The binder covered a largely hydrophobic surface on a flavodoxin-like domain-containing protein from Eubacteriales. Its first strand lay between two target strands and hydrogen-bonded to both, while the loop and strands that followed reached across neighboring loops and a helix. All structures here, and every gain or loss in binding, were computed rather than measured.

Target sequence: MLSKCFPAGKCTAAGRLGPGGDLFSIQVTDPYPSDWDECLSRANQERGENARPELVQNVENIGQYDTVFLGYPNWWYGVPMPLLTFLEENDLSGKQVYLFCSHGTGGLAQSVDLITEAAPDAVISDNIFDCYEEEASSSREEIISWVEEILSDE

Starting minibinder, the first parent sequence: MKIPVVYFTMPGKPLLLPFDDGDEPIRVFKTIDEGLLYDPDDNYYKLDEDNEIREISKEEFEEILRER

Predicted structure:
Amino acid sequence: MLSKCFPAGKCTAAGRLGPGGDLFSIQVTDPYPSDWDECLSRANQERGENARPELVQNVENIGQYDTVFLGYPNWWYGVPMPLLTFLEENDLSGKQVYLFCSHGTGGLAQSVDLITEAAPDAVISDNIFDCYEEEASSSREEIISWVEEILSDE
Amino acid sequence: MKIPVVYFTMPGKPLLLPFDDGDEPIRVFKTIDEGLLYDPDDNYYKLDEDNEIREISKEEFEEILRER
Repeated sequence: MLSKCFPAGKCTAAGRLGPGGDLFSIQVTDPYPSDWDECLSRANQERGENARPELVQNVENIGQYDTVFLGYPNWWYGVPMPLLTFLEENDLSGKQVYLFCSHGTGGLAQSVDLITEAAPDAVISDNIFDCYEEEASSSREEIISWVEEILSDE
Repeated sequence: MKIPVVYFTMPGKPLLLPFDDGDEPIRVFKTIDEGLLYDPDDNYYKLDEDNEIREISKEEFEEILRER
């Protein structure tokens, strides 16, 4: 009957990302397949069709925030199409947006341009965090420093 | 001041997800799939319907991922 959370209460931090537990996972109504080749094929088809996959939900009260961290993987030298759906359906006008991106050898590629086009009235910071997907463990201290520096400047 | 973290990720493309729980240093999770998280110490988590992070067993984590 003992808790598997060791020590108990390890989930206490869930709501601390701003008041009200402000961590938002963008989810699509038709989830991507777990098979990587199938996922890549669908992602490329969506990019070519300039699709806007439907989201399960949007942020109900996005207007309350002055600053947003926006995270995404680089797909096909750009962004996943659900990120564009999010940007079109959740108004970031006038907000400061900090990007963090995981990528392969292509780096940020066209992602910042695509985000800027989808949210033209947002203030997209050029202070962007990016890392190689395979170097995530070596990038942990770097993303911590990045966020802490941003938060200290607020 | 509220600073929300909005992200998209999916199977096979983990993202480093910074999370400020009020302790120093801030925490960093890896995301593997919609609503699934883990940290460098191999603890496993999911987002519940209230967007709260709940620790789960490795077995439950793997079962959720398999269902996707």

## Step 1: Positions 3, 19 and 47

The I3L/F19Q/L47Q variant's predicted engagement with the target faded sharply. Binder I3 had rested against target T67, F69 and L151, and binder F19 against target A13, A14 and L17; position 47 was peripheral. Glutamine may have suited that nonpolar patch poorly, but there was no reliable pose to check.

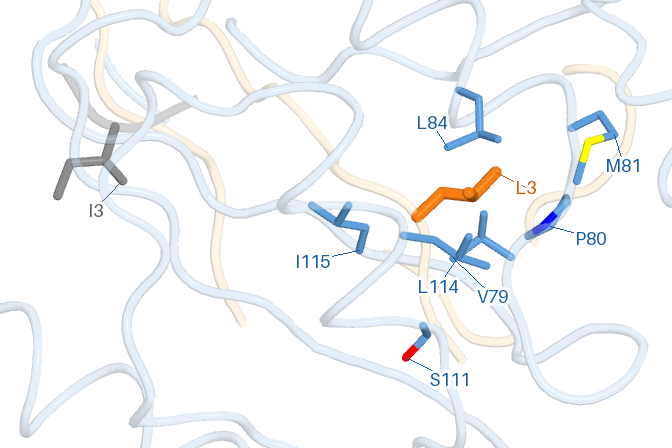
I3L overlaid on the parent's pose near target M81, L84 and L114, with the old side chain gray, the new one orange and target residues blue. In every panel, a dashed line is a polar contact in that particular model; the description keeps to bonds found in a majority of the models.

## Step 2: Positions 9 and 46

Put simply, T9N with K46L was predicted to make the binder stick less tightly. Binder T9 had only grazed target P73, and binder K46 had no lasting partner. The variant could not be placed reliably, and those sparse contacts did not explain why.

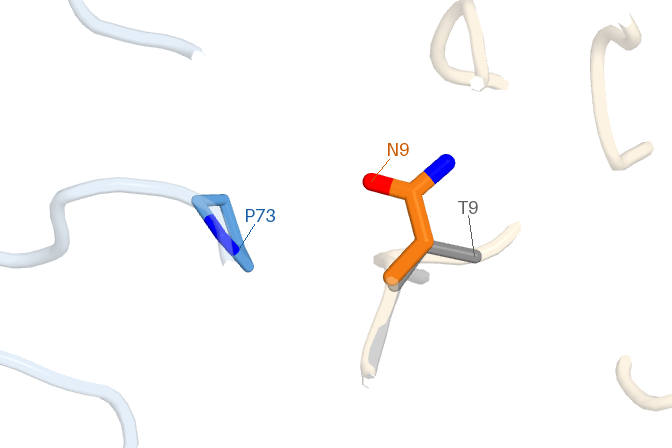
T9N beside target P73.

## Step 3: Positions 22, 54 and 68

As for G22D, R54Y and R68W, the binder ended up with much worse predicted binding. The original residues had merely brushed target R16, C11 and S34, respectively. Losing a flexible glycine could have strained its loop, though the uncertain pose left that a guess.

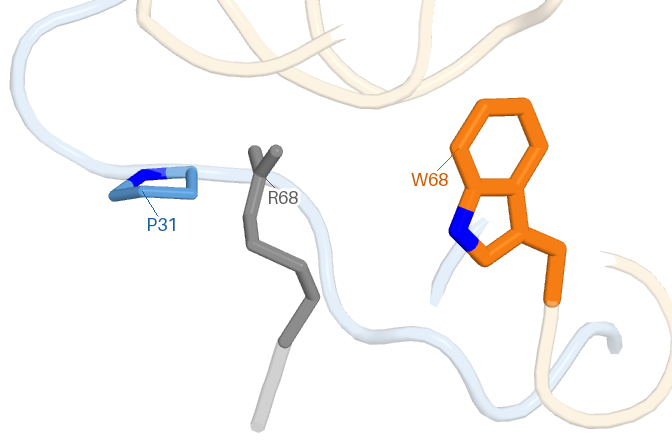
R68W overlaid on the parent's pose near target P31.

## Step 4: Positions 3, 6, 34 and 47

Here's what I3Y, V6Y, E34N and L47F did: they lowered predicted affinity. Binder V6 had sat among target F24, I26, L70 and F86. Tyrosine was plausibly too large and polar for that pocket, but no dependable model emerged, and the other mutations may have contributed.

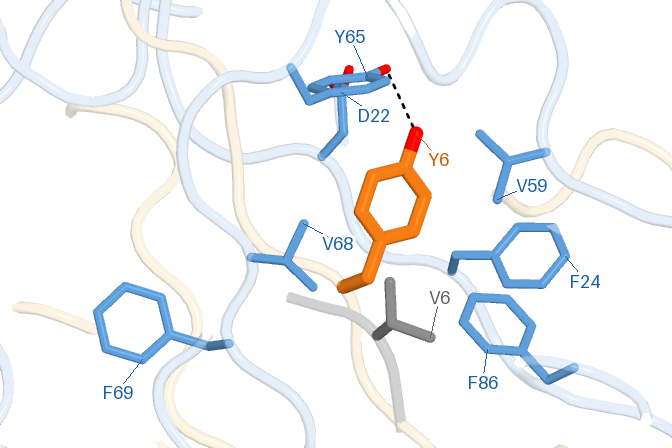
V6Y with target F24, V68, F69 and F86.

## Step 5: Positions 4, 7, 17 and 33

With P4F, Y7F, L17I and D33N, modelled engagement intensified. Binder F4 kept proline's contacts with target Y65 and V68 and added D22, F24 and V59. It also gained a backbone hydrogen bond to target T67, consistent with restoring the amide hydrogen that proline lacks.

Binder F7 kept tyrosine's contacts, I17 loosened against target L23 and F100, and binder N33 skimmed target S34. P4F looked the likeliest contributor, though it was not tested alone. All four entered the parent sequence.

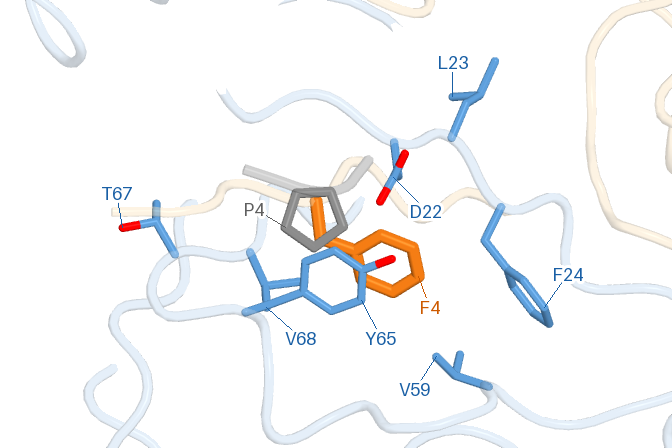
P4F among target F24, V59, Y65 and V68.

## Step 6: Positions 5, 13, 23 and 37

V5N, K13H, D23E and L37S were predicted to make the binder stick far less tightly. Binder V5 had lain against target L23, F69 and F100, and binder K13 had formed a salt bridge with target E133. Burying a polar amide and losing that charge were both plausible costs, although no trustworthy pose was found.

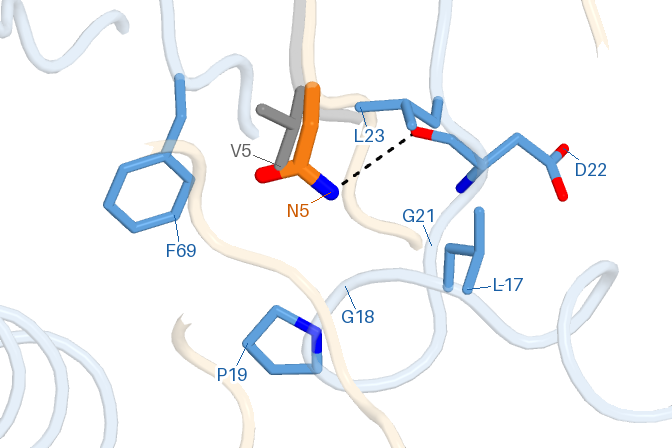
V5N near target D22, L23 and F69.

## Step 7: Positions 7, 13 and 29

As for F7Y, K13M and F29M, computed binding ended up far worse. Binder M13 still touched target W36, P73 and W75 but lost the salt bridge to E133 and the hydrogen bond to the N74 backbone. Contacts at binder positions 7 and 29 were unchanged, so the lost links were one suspect and the restored tyrosine hydroxyl another.

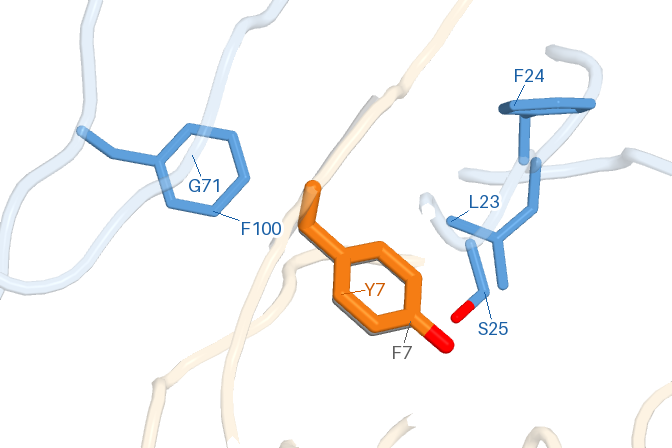
F7Y beside target L23, F24, S25 and G71.

## Step 8: Positions 4, 7, 14 and 22

Together, F4Y, F7Y, P14I and G22A greatly lowered predicted affinity. Both tyrosines preserved the strand pairing, but their hydroxyls may have been costly to bury. Binder I14 touched target A136 while giving up proline's contact with target E133 and its backbone hydrogen bond to S102.

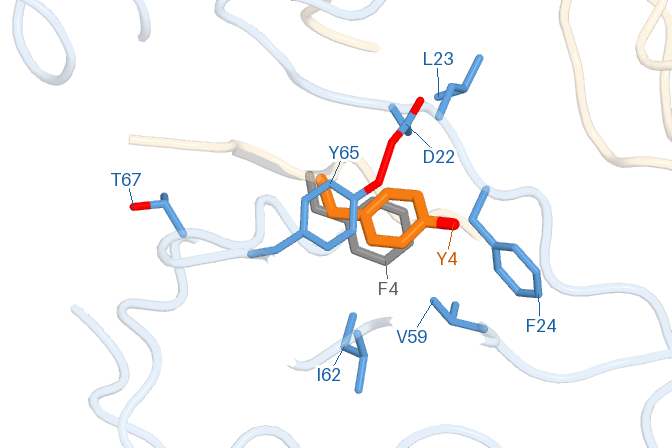
F4Y among target F24, V59, I62 and Y65.

## Step 9: Positions 4, 34, 37 and 52

The F4I/E34D/L37N/E52D variant's modelled engagement fell steeply. Binder I4 retained phenylalanine's partners, while the shorter D34 lost target Q27. The whole binder also shifted, and its M10 left target Y32 and P80, so the cause was hard to localize.

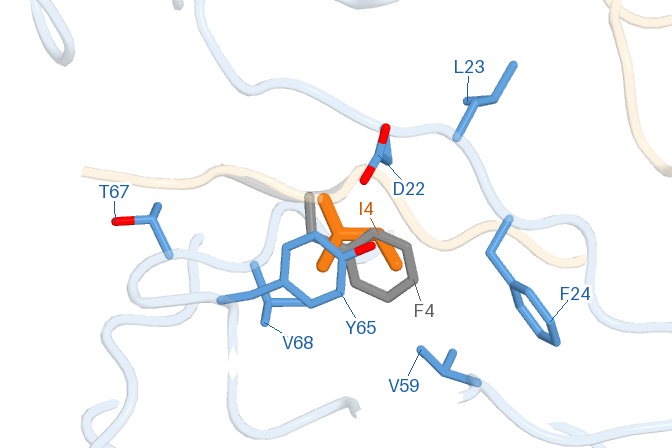
F4I among target F24, V59, Y65 and V68.

## Step 10: Positions 1, 6 and 35

Put simply, M1Q, V6I and G35H were predicted to make the binder stick more tightly. Binder I6 held valine's contacts and also reached target V68, suggesting that the pocket had room for one more carbon. Binder Q1 lost target E154, and binder H35 lost a backbone hydrogen bond to target S25, while binder E34 and R68 gained hydrogen bonds to target Q27 and Y32. All three mutations were carried forward.

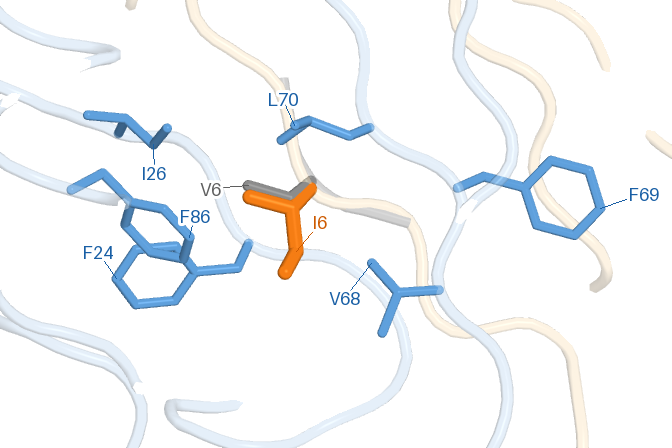
V6I among target F24, I26, V68, L70 and F86.

## Step 11: Positions 3, 52, 54 and 55

As for I3V, E52F, R54F and E55A, predicted binding ended up worse. Binder V3 still met target F69 and L151, and neither new phenylalanine found a stable partner. Binder F4 lost target L23, but otherwise the contacts explained little.

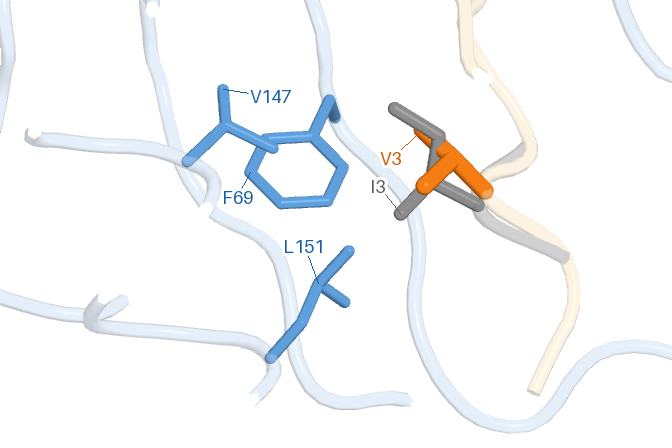
I3V near target F69, V147 and L151.

## Step 12: Positions 26 and 68

Here's what I26L and R68I did: they reduced computed affinity. Binder L26 stayed on target I144 and V147 but lost its backbone hydrogen bond to E148. Binder I68 could not reproduce arginine's side-chain hydrogen bonds to target Y32 and S34. Either loss could have mattered.

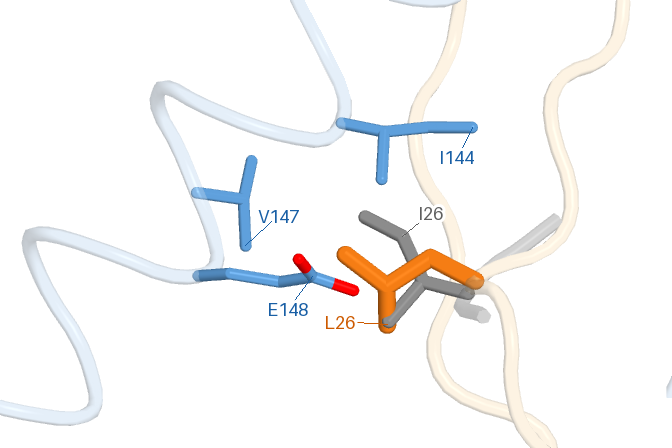
I26L against target I144, V147 and E148.

## Step 13: Positions 47 and 49

The L47K/E49D variant's expected engagement weakened greatly. Binder K47 gained a hydrogen bond to target S25, but binder D49 lost its backbone bond to target Q57. Hydrogen bonds to target E148, Q27 and Y32 also disappeared, perhaps outweighing the new one.

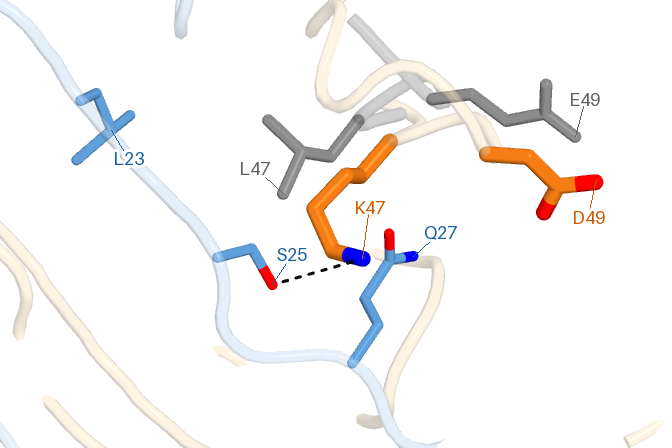
L47K and E49D with target L23, S25 and Q27.

## Step 14: Positions 26 and 46

In short, I26V with K46L loosened the binder's predicted hold. Binder V26 retained isoleucine's contacts, and L46 stayed off the interface. Hydrogen bonds elsewhere were both gained and lost, leaving no clear explanation.

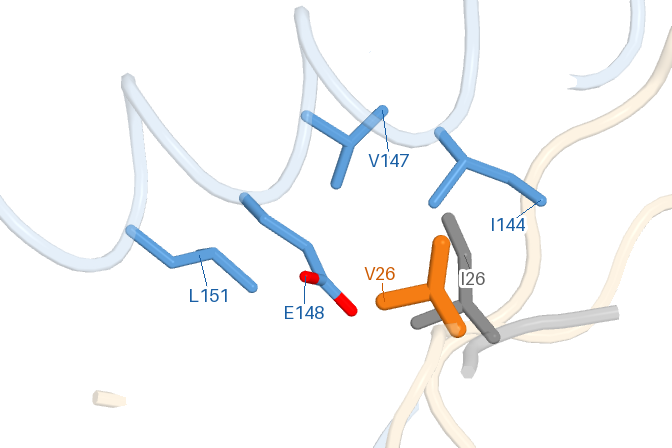
I26V against target I144, V147 and E148.

## Step 15: Positions 5, 7, 34 and 68

With V5P, F7N, E34W and R68Y, the binder ended up binding far worse in the prediction. No convincing pose remained. Binder V5 and F7 had paired with the backbone of target D22, F24 and I26. Proline cannot donate a backbone hydrogen bond and probably disrupted that pairing, while asparagine removed an aromatic surface.

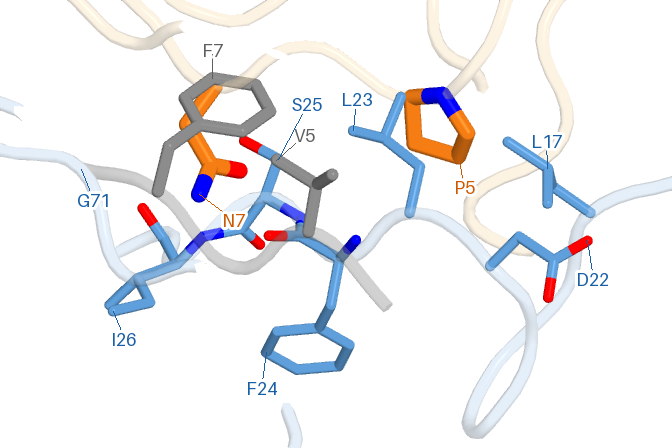
F7N and V5P overlaid on the parent's pose along target D22, L23, F24, S25 and I26.

## Step 16: Positions 8 and 24

Here's what F8V and E24I did: they lowered modelled affinity. Binder V8 kept target I26 and P80 and picked up Y72, but lost Y32 and P82. Since binder position 24 had no consistent contact before or after, the missing ring was the likelier cause.

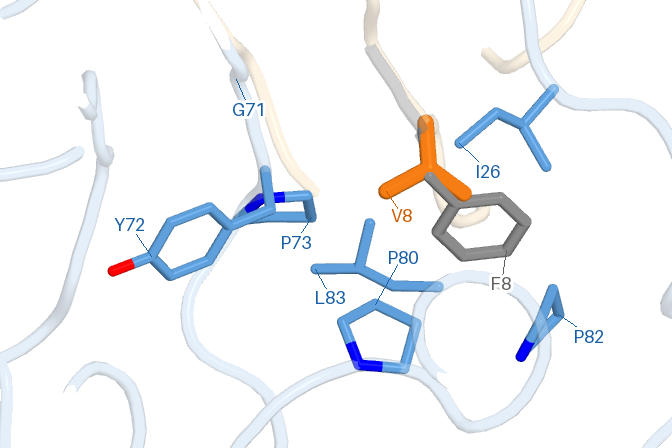
F8V among target I26, Y72, P80 and P82.

## Step 17: Positions 4 and 27

The F4L/R27Q variant's predicted engagement faded. Binder L4 maintained strand pairing but lost target F24, and binder Q27 lost arginine's contact with target F6. Alongside the tyrosine and isoleucine variants, this suggested a preference for phenylalanine at position 4, though each carried other mutations.

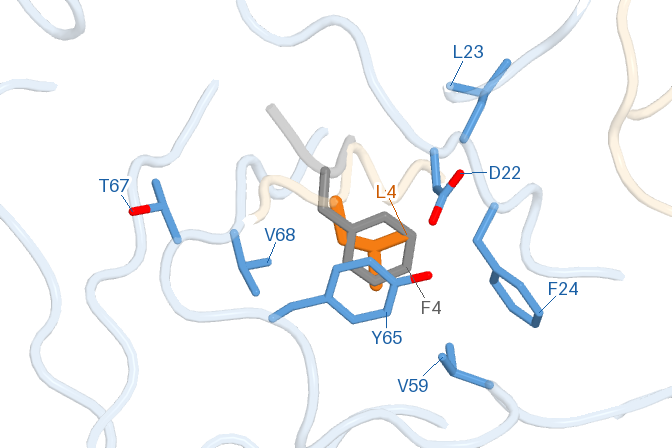
F4L near target F24, V59 and Y65.

## Step 18: Positions 13 and 30

Put simply, K13Y and K30L were expected to make the binder stick more tightly. Binder Y13 gave up the salt bridge to target E133 and the hydrogen bond to N74, yet stayed against W36, P73, W75 and E133 and reached L40. A positive charge was therefore dispensable here; perhaps the broad ring compensated in a way that methionine and histidine had not.

Binder L30 traded a hydrogen bond to target S137 for packing against A136 and S137, and may have shared the credit. Both mutations joined the parent sequence.

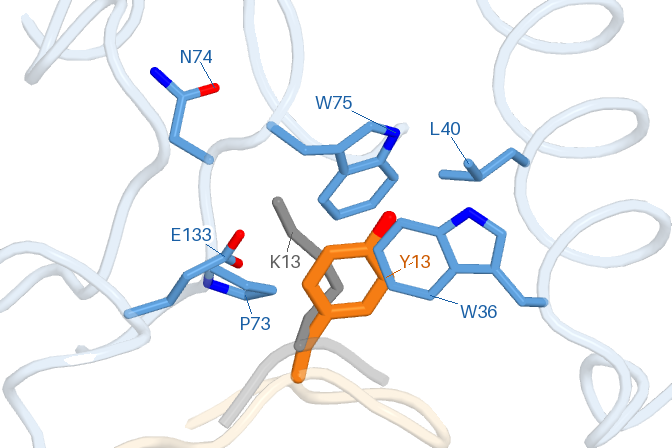
K13Y among target W36, L40, P73, W75 and E133.

## Step 19: Positions 20, 30, 39 and 52

As for D20S, L30F, D39L and E52M, computed binding ended up much worse. Binder M52 lost glutamate's salt bridge to target R16, binder S20 lost backbone pairing with target G21, and binder F30 lost target A136. Binder L39 added no contact, so the losses may simply have accumulated.

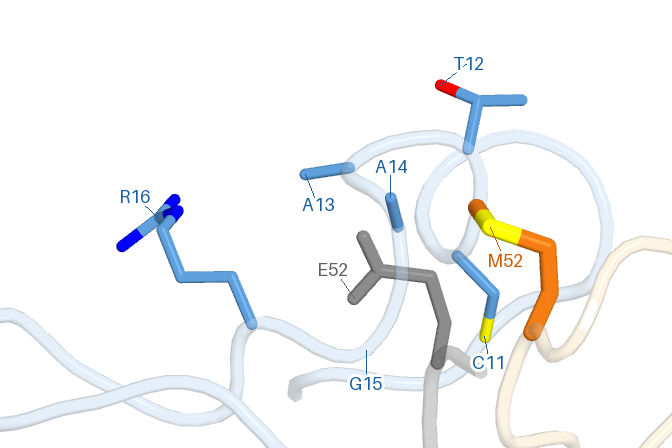
E52M near target A14, G15 and R16.

## What the predictions favored

The best design came from step 18 and was predicted to bind far better than the start. It carried M1Q, P4F, V6I, Y7F, K13Y, L17I, K30L, D33N and G35H.

Final sequence: QKIFVIFFTMPGYPLLIPFDDGDEPIRVFLTINEHLLYDPDDNYYKLDEDNEIREISKEEFEEILRER

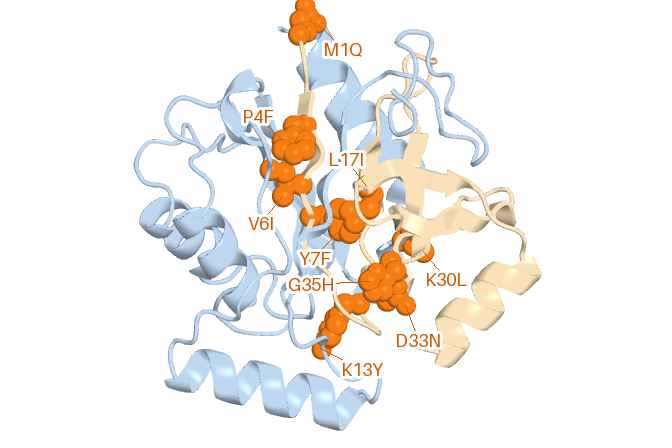
The final complex, with the target pale blue, the binder pale orange and side chains changed from the start as orange spheres.

Because mutations always came in groups, the preferences at single positions remained inferences. The predictions favored a hydrophobic binder strand at positions 3 to 8, paired on both edges, with phenylalanine at 4, 7 and 8, isoleucine at 3 and 6, and valine at 5. Beyond it, they favored tyrosine at 13 against the target's tryptophans, together with leucine at 30. Nonpolar binder L16, P18, I26 and V28 covered the target helix, while binder E34, E49, E52 and R68 supplied polar links around the rim.

The changes to avoid, by these predictions, were proline or polar side chains in the central strand, tyrosine included, along with a smaller residue at 8 and hydrophobic replacements for the rim's charged residues.